# Fitting a minibinder to a bacterial endonuclease

This site on a bacterial DNA/RNA non-specific endonuclease mixes an exposed strand, hydrophobic patches and charged side chains. A binder has to satisfy the strand's backbone hydrogen bonds and cover the greasy surface without burying a polar group that has no partner. All structures and binding effects here are computed, and none has been checked by experiment.

Target sequence: MPYDPEFIAGHVISLPTPNERVMALAFEGDYIHHSRHSLLFNEERGFAFVSAHNIDGTTLPSAQYTRRNFKNDPIIQPKSLQVDRNRGYRESEDHGFGPNPWDQGHLARRKSLSWGDEAEARIAERESDLWSNIAPQHENLHDDAWGKIEDWMLERVENDGPRACVFTGPVFTEDDPEHKNGPEEDPIRIPAGFWKVISIELTGTMRSAGFLVWQRDYDSEEPLPFAPVLEQVRLTTIEVLTGLTFPALRRFDPLLFHRQTPQRARSISRSREIVRRHMVMPLSSSSVTIPGLDEDLLIEATSPGTAAITSKRDIVL

Starting 66-residue minibinder: DLEETKKKIAKYFVKKVKEEFGNKDFDEGIFLRIIFLDKEKKEIDYKLLLLKIHVKTGETKYTNLN

The predicted pose of the binder on its target:
């Protein structure tokens, strides 16, 4: 089964809805479906806009992991639409590829897909290595809160309903820097960051939490990220940044229901200091009416989010 | 015309931020998508921006994101 919007009993967690601009860039104008994940593929950039999957935490892990085996997604034709090993990731001086700080970042993680029946988990694990599910993540994103956020969320609900629906994707901007990985390879453009929305049931109620990591410092003239910062953000922040809408999920966003001051920050990352806070006013949508603006303009706005996430105790549910 | 739109947006959010935080000395950020519509209210273009506000002084800075 691909992404299942009814995976959490009594709820419908629909795939994100693209706006007209995102839809126009999507491969065949629709989601691609694999055995446990679905994705909307950006033909312009060669990476998914979003990858969506389900987690059954009660049956994790169902099998030992195999060696990674990255392959082209056979649904995406021509194959050149996706970024493969040579174009994005290969490091081999003997073959003309220099040092490369960009890791193969899985959008749907194999650990999160390896649940339930062993044979089904193996298929899902192999499909997680399709290039359509990969985007370049700076090597400094490794092994920190970003890699652990799904595990931490599931630990919070292990007794009540350890099922989750997860959306993950890159943040694309027009100013994204080029990376040319080899002399014969077309350049790729490096996403500015990554986002994740995790929907879970806690004590009989749904929670939909949004997370954002930047791998680009917008205040620096240097293009390379050095110490990325993980934030919990409102879902509307992700909607504004991506052009995706999460149907009927805003009412489950714990940040929508909290008004907090900046001094609630538990810790500050070693990279950029961002004093975070919840949006001044709760938004039922991202749209904002501003007096005096032309009627042919529509303004969508949201705030970045809370303080940096450095442990599971920093997550607001 | 875009610059005037950006000024009106910044003025609006400076007011909102000061109402919430008063004279606290930090920067707040607002992610913005300015969508341009045709006569039929269909999107024809957009601008993606980060508006940074220094809460204490009300100073603002825009960063283009597209």
């Amino acid at each position: 089964m691909p992404y299942d919007p009814e995976f959490i009993a009594g709820h419908v967690i629909s795939l994100p809805t693209p706006n007209e601009r995102v839809m126009a860039l999507a491969f065949e104008g629709d989601y691609i479906h694999h055995s446990r994940h679905s994705l909307l593929f950006n033909e312009e950039r060669g990476f998914a806009f979003v990858s969506a999957h389900n987690i059954d935490g009660t049956t994790l892990p169902s099998a030992q992991y195999t060696r990674r085996n990255f392959k082209n997604d056979p649904i995406i034709q021509p194959k050149s639409l996706q970024v493969d090993r040579n174009r994005g990731y290969r490091e081999s001086e003997d073959h003309g590829f220099g040092p490369n700080p960009w890791d193969q970042g899985h959008l749907a993680r194999r650990k999160s897909l390896s649940w339930g029946d062993e044979a089904e988990a193996r298929i899902a694990e192999r499909e997680s290595d399709l290039w359509s599910n990969i985007a370049p993540q700076h090597e400094n994103l490794h092994d920190d809160a970003w890699g652990k956020i799904e595990d931490w969320m599931l630990e919070r609900v292990e007794n009540d309903g350890p099922r989750a629906c997860v959306f993950t994707g890159p943040v694309f901007t027009e100013d994204d820097p080029e990376h040319k990985n080899g002399p014969e390879e077309d350049p790729i453009r490096i996403p500015a960051g990554f986002w994740k929305v995790i929907s879970i049931e806690l004590t009989g109620t749904m929670r939909s939490a949004g997370f954002l990591v930047w791998q680009r410092d917008y205040d620096s003239e240097e293009p390379l990220p050095f110490a990325p910062v993980l934030e919990q953000v409102r879902l509307t922040t992700i909607e504004v940044l991506t052009g995706l809408t999460f149907p009927a999920l805003r009412r489950f966003d714990p940040l929508l229901f909290h008004r907090q001051t900046p001094q609630r920050a538990r810790s500050i990352s070693r990279s950029r200091e961002i004093v975070r806070r919840h949006m001044v006013m709760p938004l039922s949508s991202s749209s904002v009416t501003i007096p005096g603006l032309d009627e042919d303009l529509l303004i969508e706005a949201t705030s970045p989010g809370t303080a940096a996430i450095t442990s599971k105790r920093d997550i607001v549910l | 015309d875009l610059e005037e739109t950006k000024k009106k947006i910044a003025k609006y959010f400076v007011k909102k931020v000061k109402e919430e935080f008063g004279n606290k000395d930090f920067d707040e950020g607002i992610f913005l998508r300015i969508i341009f519509l045709d006569k039929e209210k269909k999107e024809i273009d957009y601008k993606l921006l980060l508006l940074k506000i220094h809460v204490k002084t009300g100073e603002t800075k825009y960063t283009n994101l597209n």

The binder's strand 1 pairs with the target's backbone from D296 to T302, while helix 1 lies over the target's V288 to L293 loop. Each design is compared with the working design, the best so far. Replacements always refer to the binder.

## The paired strand and the helix beside it

With I35->M and Y46->Q, predicted affinity is essentially unchanged. On strand 1, methionine keeps isoleucine's backbone bond to target L298 and its contacts with L298 and E300. On strand 2, glutamine gives up tyrosine's contact with target R21, and binder D45 loses its salt bridge to that arginine. These links seem dispensable here, and the starting sequence remains the working design.

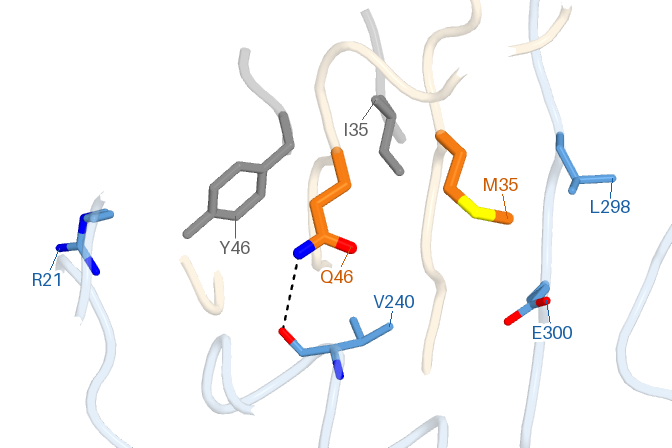
I35->M and Y46->Q near target R21, L298 and E300, with old side chains gray, new ones orange and target residues blue. In every panel, a dashed line is a polar contact in that particular model; the text goes by what most predictions agree on, which may be fewer bonds.

The design with L32->F, E43->M and L65->N is predicted to bind worse. Before the change, L32 on strand 1 rests against target A301, loop residue L65 grazes T173, E174 and L241, and E43 has no steady partner. The variant cannot be placed reliably, so crowding by phenylalanine is only a guess.

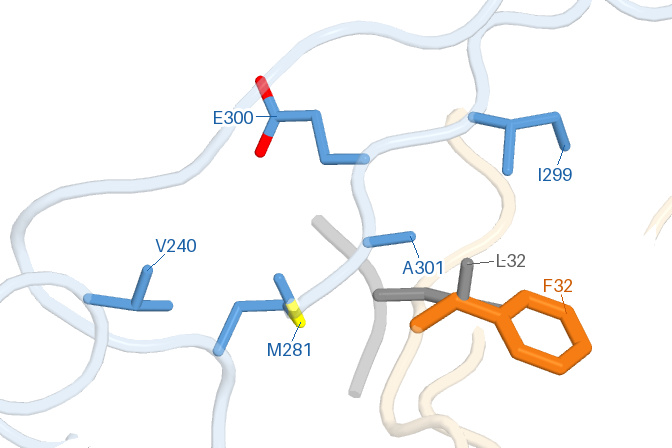
L32->F beside target V240, I299, E300 and A301.

F13->A together with E43->R is expected to hurt. F13 reaches from helix 1 to target A301, and alanine would leave the ring's space empty. The charge reversal at 43 might also matter, but the model gives no dependable pose from which to judge.

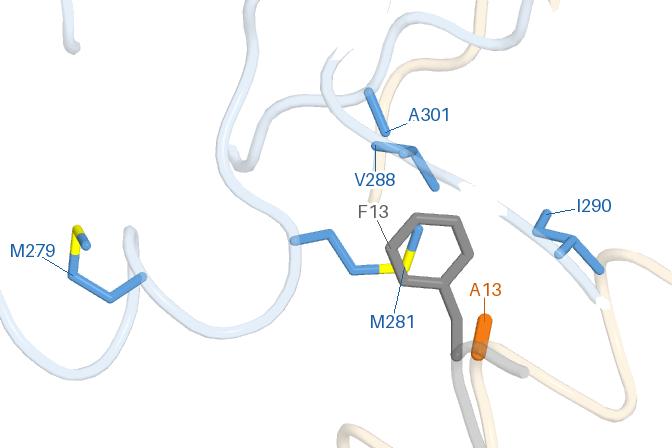
F13->A among target M279, M281, V288, I290 and A301.

With K16->E and F36->Q, the modelled interaction gets stronger. On strand 1, position 36 trades a hydrophobic contact with target L297 for a hydrogen bond to the backbone of D296. On helix 1, glutamate only brushes target M281, where lysine lay against it. An amide plausibly suits this end of the paired strand, though either replacement could be responsible. Both enter the working design.

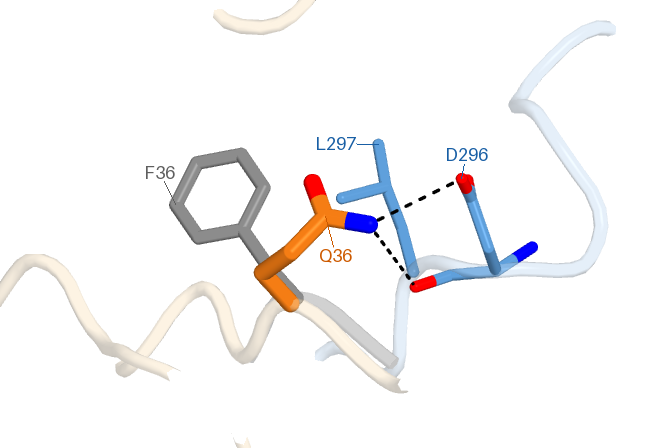
F36->Q next to target D296 and L297.

## The W214 patch and the polar rim

F31->H with E43->Y is predicted to bind far worse. F31, on strand 1, nestles among target W214, T237, L241 and P304, and in the working design E43 now forms a salt bridge with target R21. Histidine is smaller and more polar than phenylalanine, and tyrosine lacks the charge for that bridge. Either could be costly, but the variant's placement is too uncertain to tell.

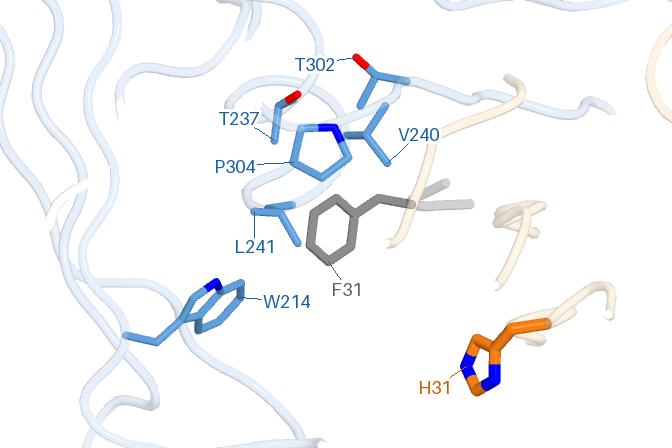
F31->H near target W214, T237, L241 and P304, with the variant laid onto the earlier design's pose.

Predicted affinity falls with K42->E and K52->H. Loop residue 42 loses a faint contact with target E20. On strand 2, the salt bridge from K52 to target D219 gives way to a histidine contact with F226. A shorter, mostly neutral side chain is probably a poor partner for the aspartate, although the binder also shifts and other contacts change with it.

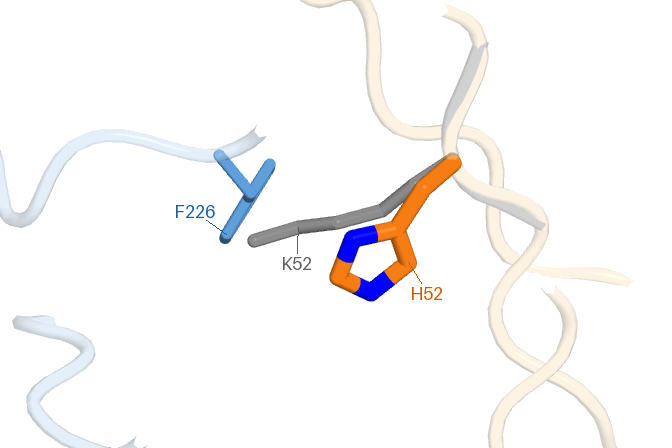
K52->H beside target F226, with the old binder laid onto the new pose.

The design carrying F31->Y and N66->S is predicted to bind far better. Tyrosine keeps the ring's contacts and the backbone bond to target T302, and adds a hydrogen bond to W214. That is attractive chemistry, since a polar group in a hydrophobic patch needs a partner. At the C-terminus, serine only skims target T173 to D175, whereas asparagine sat against E174. Binder F21 also gains contact with target R277, and binder T63 with Y218. Both replacements are carried forward, and their shares of the gain are unknown.

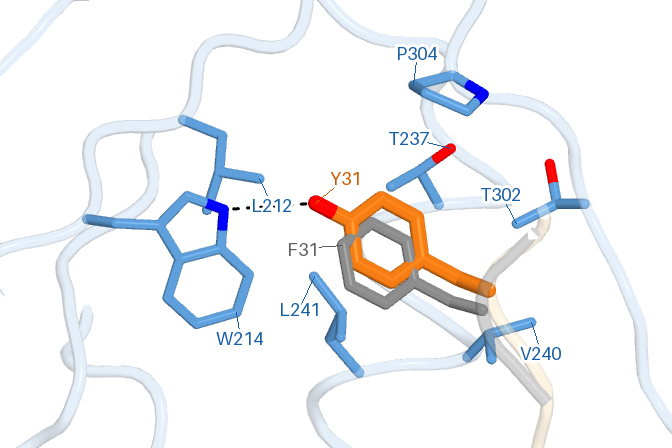
F31->Y among target L212, W214, T237, L241 and P304.

E20->K combined with S66->N makes the modelled interaction much weaker. Position 20 on helix 1 moves from a light touch on target H278 to equally light ones on M281 and P282. Asparagine settles against target T173 and E174, yet the binder loses K52's salt bridge and the contacts that F21 and T63 had gained. Y31 is still present, so it does not by itself guarantee a favorable prediction.

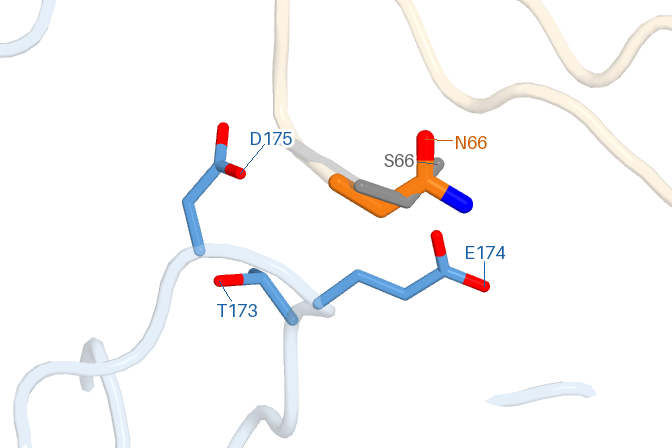
S66->N alongside target T173, E174 and D175.

The trio E43->Y, L48->S and K61->L is expected to hurt badly. Tyrosine gives up the salt bridge to target R21 and merely grazes target E20. On strand 2, serine leaves L241, which leucine covered, and just reaches V240. On strand 3, position 61 loses its slight contact with target D219. Removing a charge pair and a hydrophobic contact together could explain the drop.

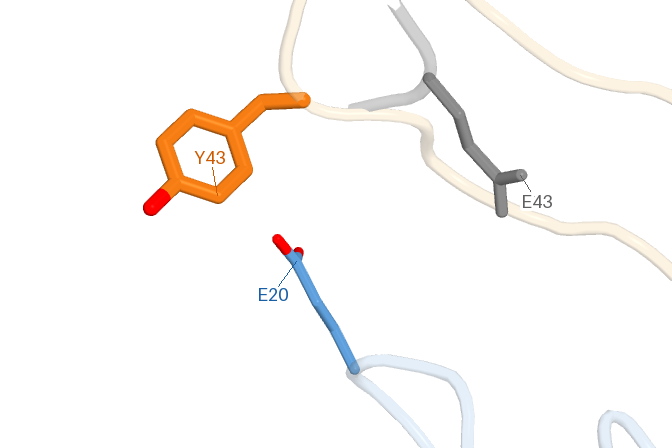
E43->Y near target E20, with the old binder laid onto the new pose.

## Along helix 1 and strand 1

With T5->S, F21->Y and L32->V, predicted affinity falls sharply. On helix 1, serine loosens threonine's contact with target L297, and Y21 keeps target R277 but loses H278. Valine at 32 only skims A301, which leucine met firmly. The shorter side chains at 5 and 32 probably fill the interface less well.

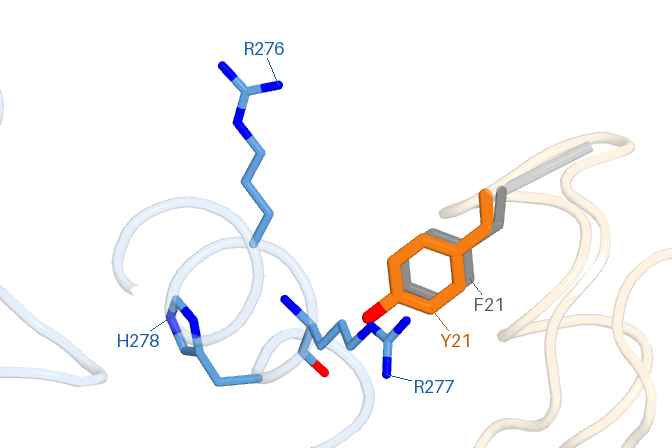
F21->Y beside target R276, R277 and H278.

G29->A, Y31->F and E43->I give a design predicted to bind far worse. Alanine at the start of strand 1, like glycine, makes only glancing contacts. Phenylalanine stays in the patch but cannot hydrogen-bond to target W214. Isoleucine drops the salt bridge to target R21, though binder D45 takes it over, and binder Q36 and K41 lose their bonds to the target backbone. This fits a useful role for the tyrosine hydroxyl without isolating it.

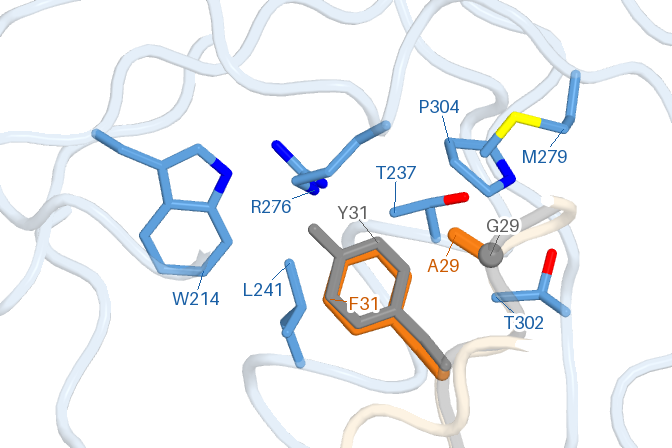
Y31->F and G29->A near target W214, L241, M279, T302 and P304.

The modelled interaction gets much weaker with I30->V and L37->A. I30 lightly touches target A301 to S303, while L37 lies against D296 and bonds to its backbone. Alanine favors strands less than leucine does and may loosen this end of the pairing, but no trustworthy pose emerges to support that idea.

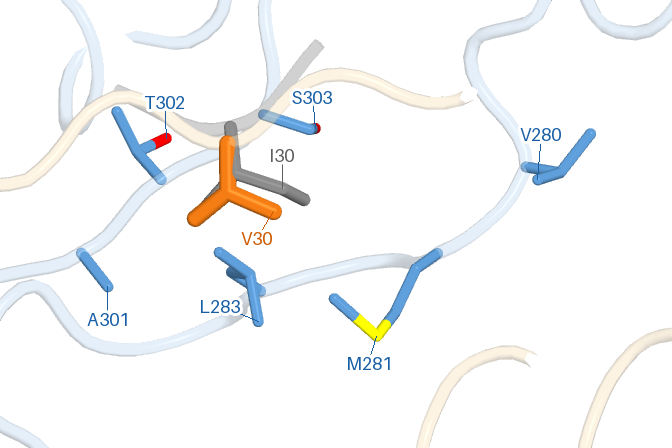
I30->V near target V280, M281, A301 and S303.

G29->N paired with I35->Y is expected to hurt severely. G29 sits loosely by target T302 to P304, and I35 lies over L298 and E300. Methionine was tolerated at 35, so a broad, rigid ring may be the difficulty. The complex is too uncertain to confirm this or to clear the asparagine.

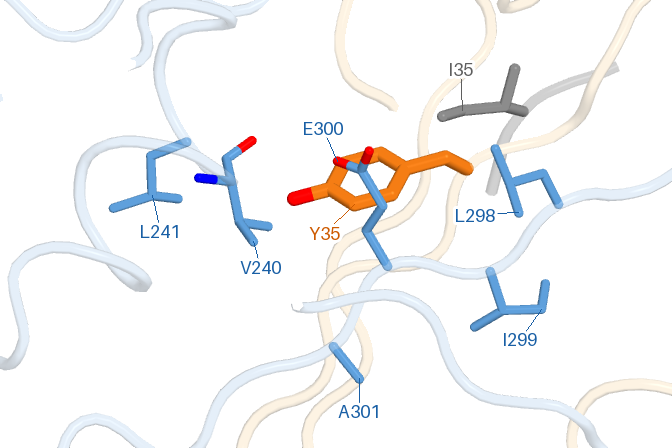
I35->Y near target V240, L241, L298 and E300, with the variant laid onto the earlier design's pose.

With L32->Y and L37->V, predicted affinity drops steeply. Tyrosine keeps target A301 and adds I299, while valine keeps the backbone bond to D296 and adds L298. Elsewhere, binder T5, F21 and R33 lose contacts as I9 and I34 gain them. The local contacts do not explain the result, and they show that touching more of the target need not improve a prediction.

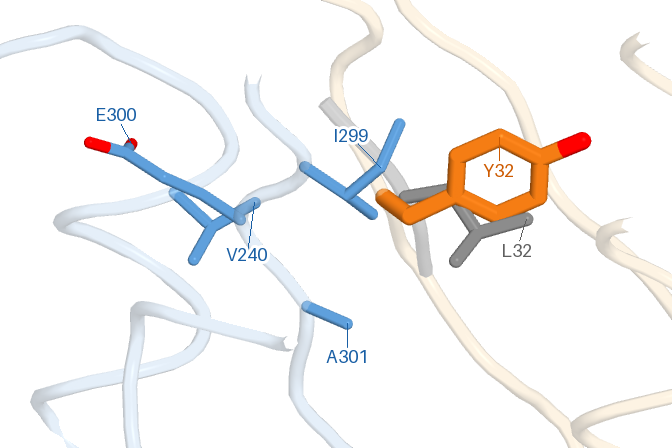
L32->Y beside target V240, I299, E300 and A301.

The design with E20->Q, G29->K and E40->D is predicted to bind better. Where glutamate only brushed target H278, glutamine hydrogen-bonds to the backbone of H278 and V280 and lies against M279. Its amide can both donate and accept hydrogen bonds, which may be why it suits this loop. Lysine rests on target P304, which glycine hardly reached, and loop position 40 still has no steady partner. Binder F13 and F21 also meet M279, and binder E28 bonds to H278. All three replacements are kept.

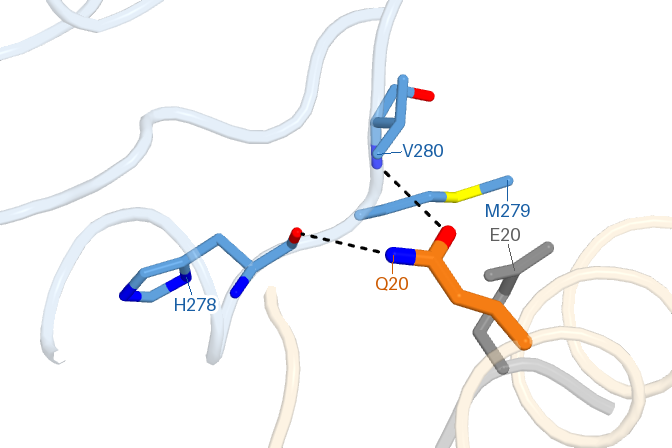
E20->Q alongside target H278, M279 and V280.

## The assembled interface

That design is the best overall, with a confidently modelled interface and much higher predicted affinity than the start. It carries K16->E, E20->Q, G29->K, F31->Y, F36->Q, E40->D and N66->S.

Final sequence: DLEETKKKIAKYFVKEVKEQFGNKDFDEKIYLRIIQLDKDKKEIDYKLLLLKIHVKTGETKYTNLS

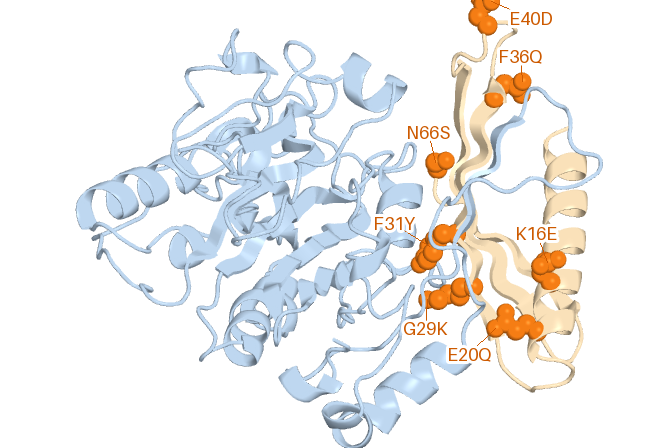
The final complex, with the target pale blue, the binder pale orange and side chains that differ from the start as orange spheres.

The predictions favor a binder strand paired with target D296 to T302. On that strand they favor tyrosine at 31, covering the hydrophobic patch and bonding to W214, leucine at 32 and 37, a nonaromatic hydrophobic residue at 35, and an amide at 36 beside D296. On helix 1, they favor aromatic rings at 12, 13 and 21 against the target's loops, and glutamine at 20 to engage the backbone of H278 and V280. At the rim, they favor leucine at 48 against target L241, lysine at 52 opposite D219, glutamate at 43 near R21, and serine at 66.

The predictions argue against shrinking the hydrophobic side chains at 13, 32, 37 and 48, putting rings at 32 or 35, or removing the charge at 43 or 52. Every design changes several residues at once, so these preferences are best supported in the combinations seen here.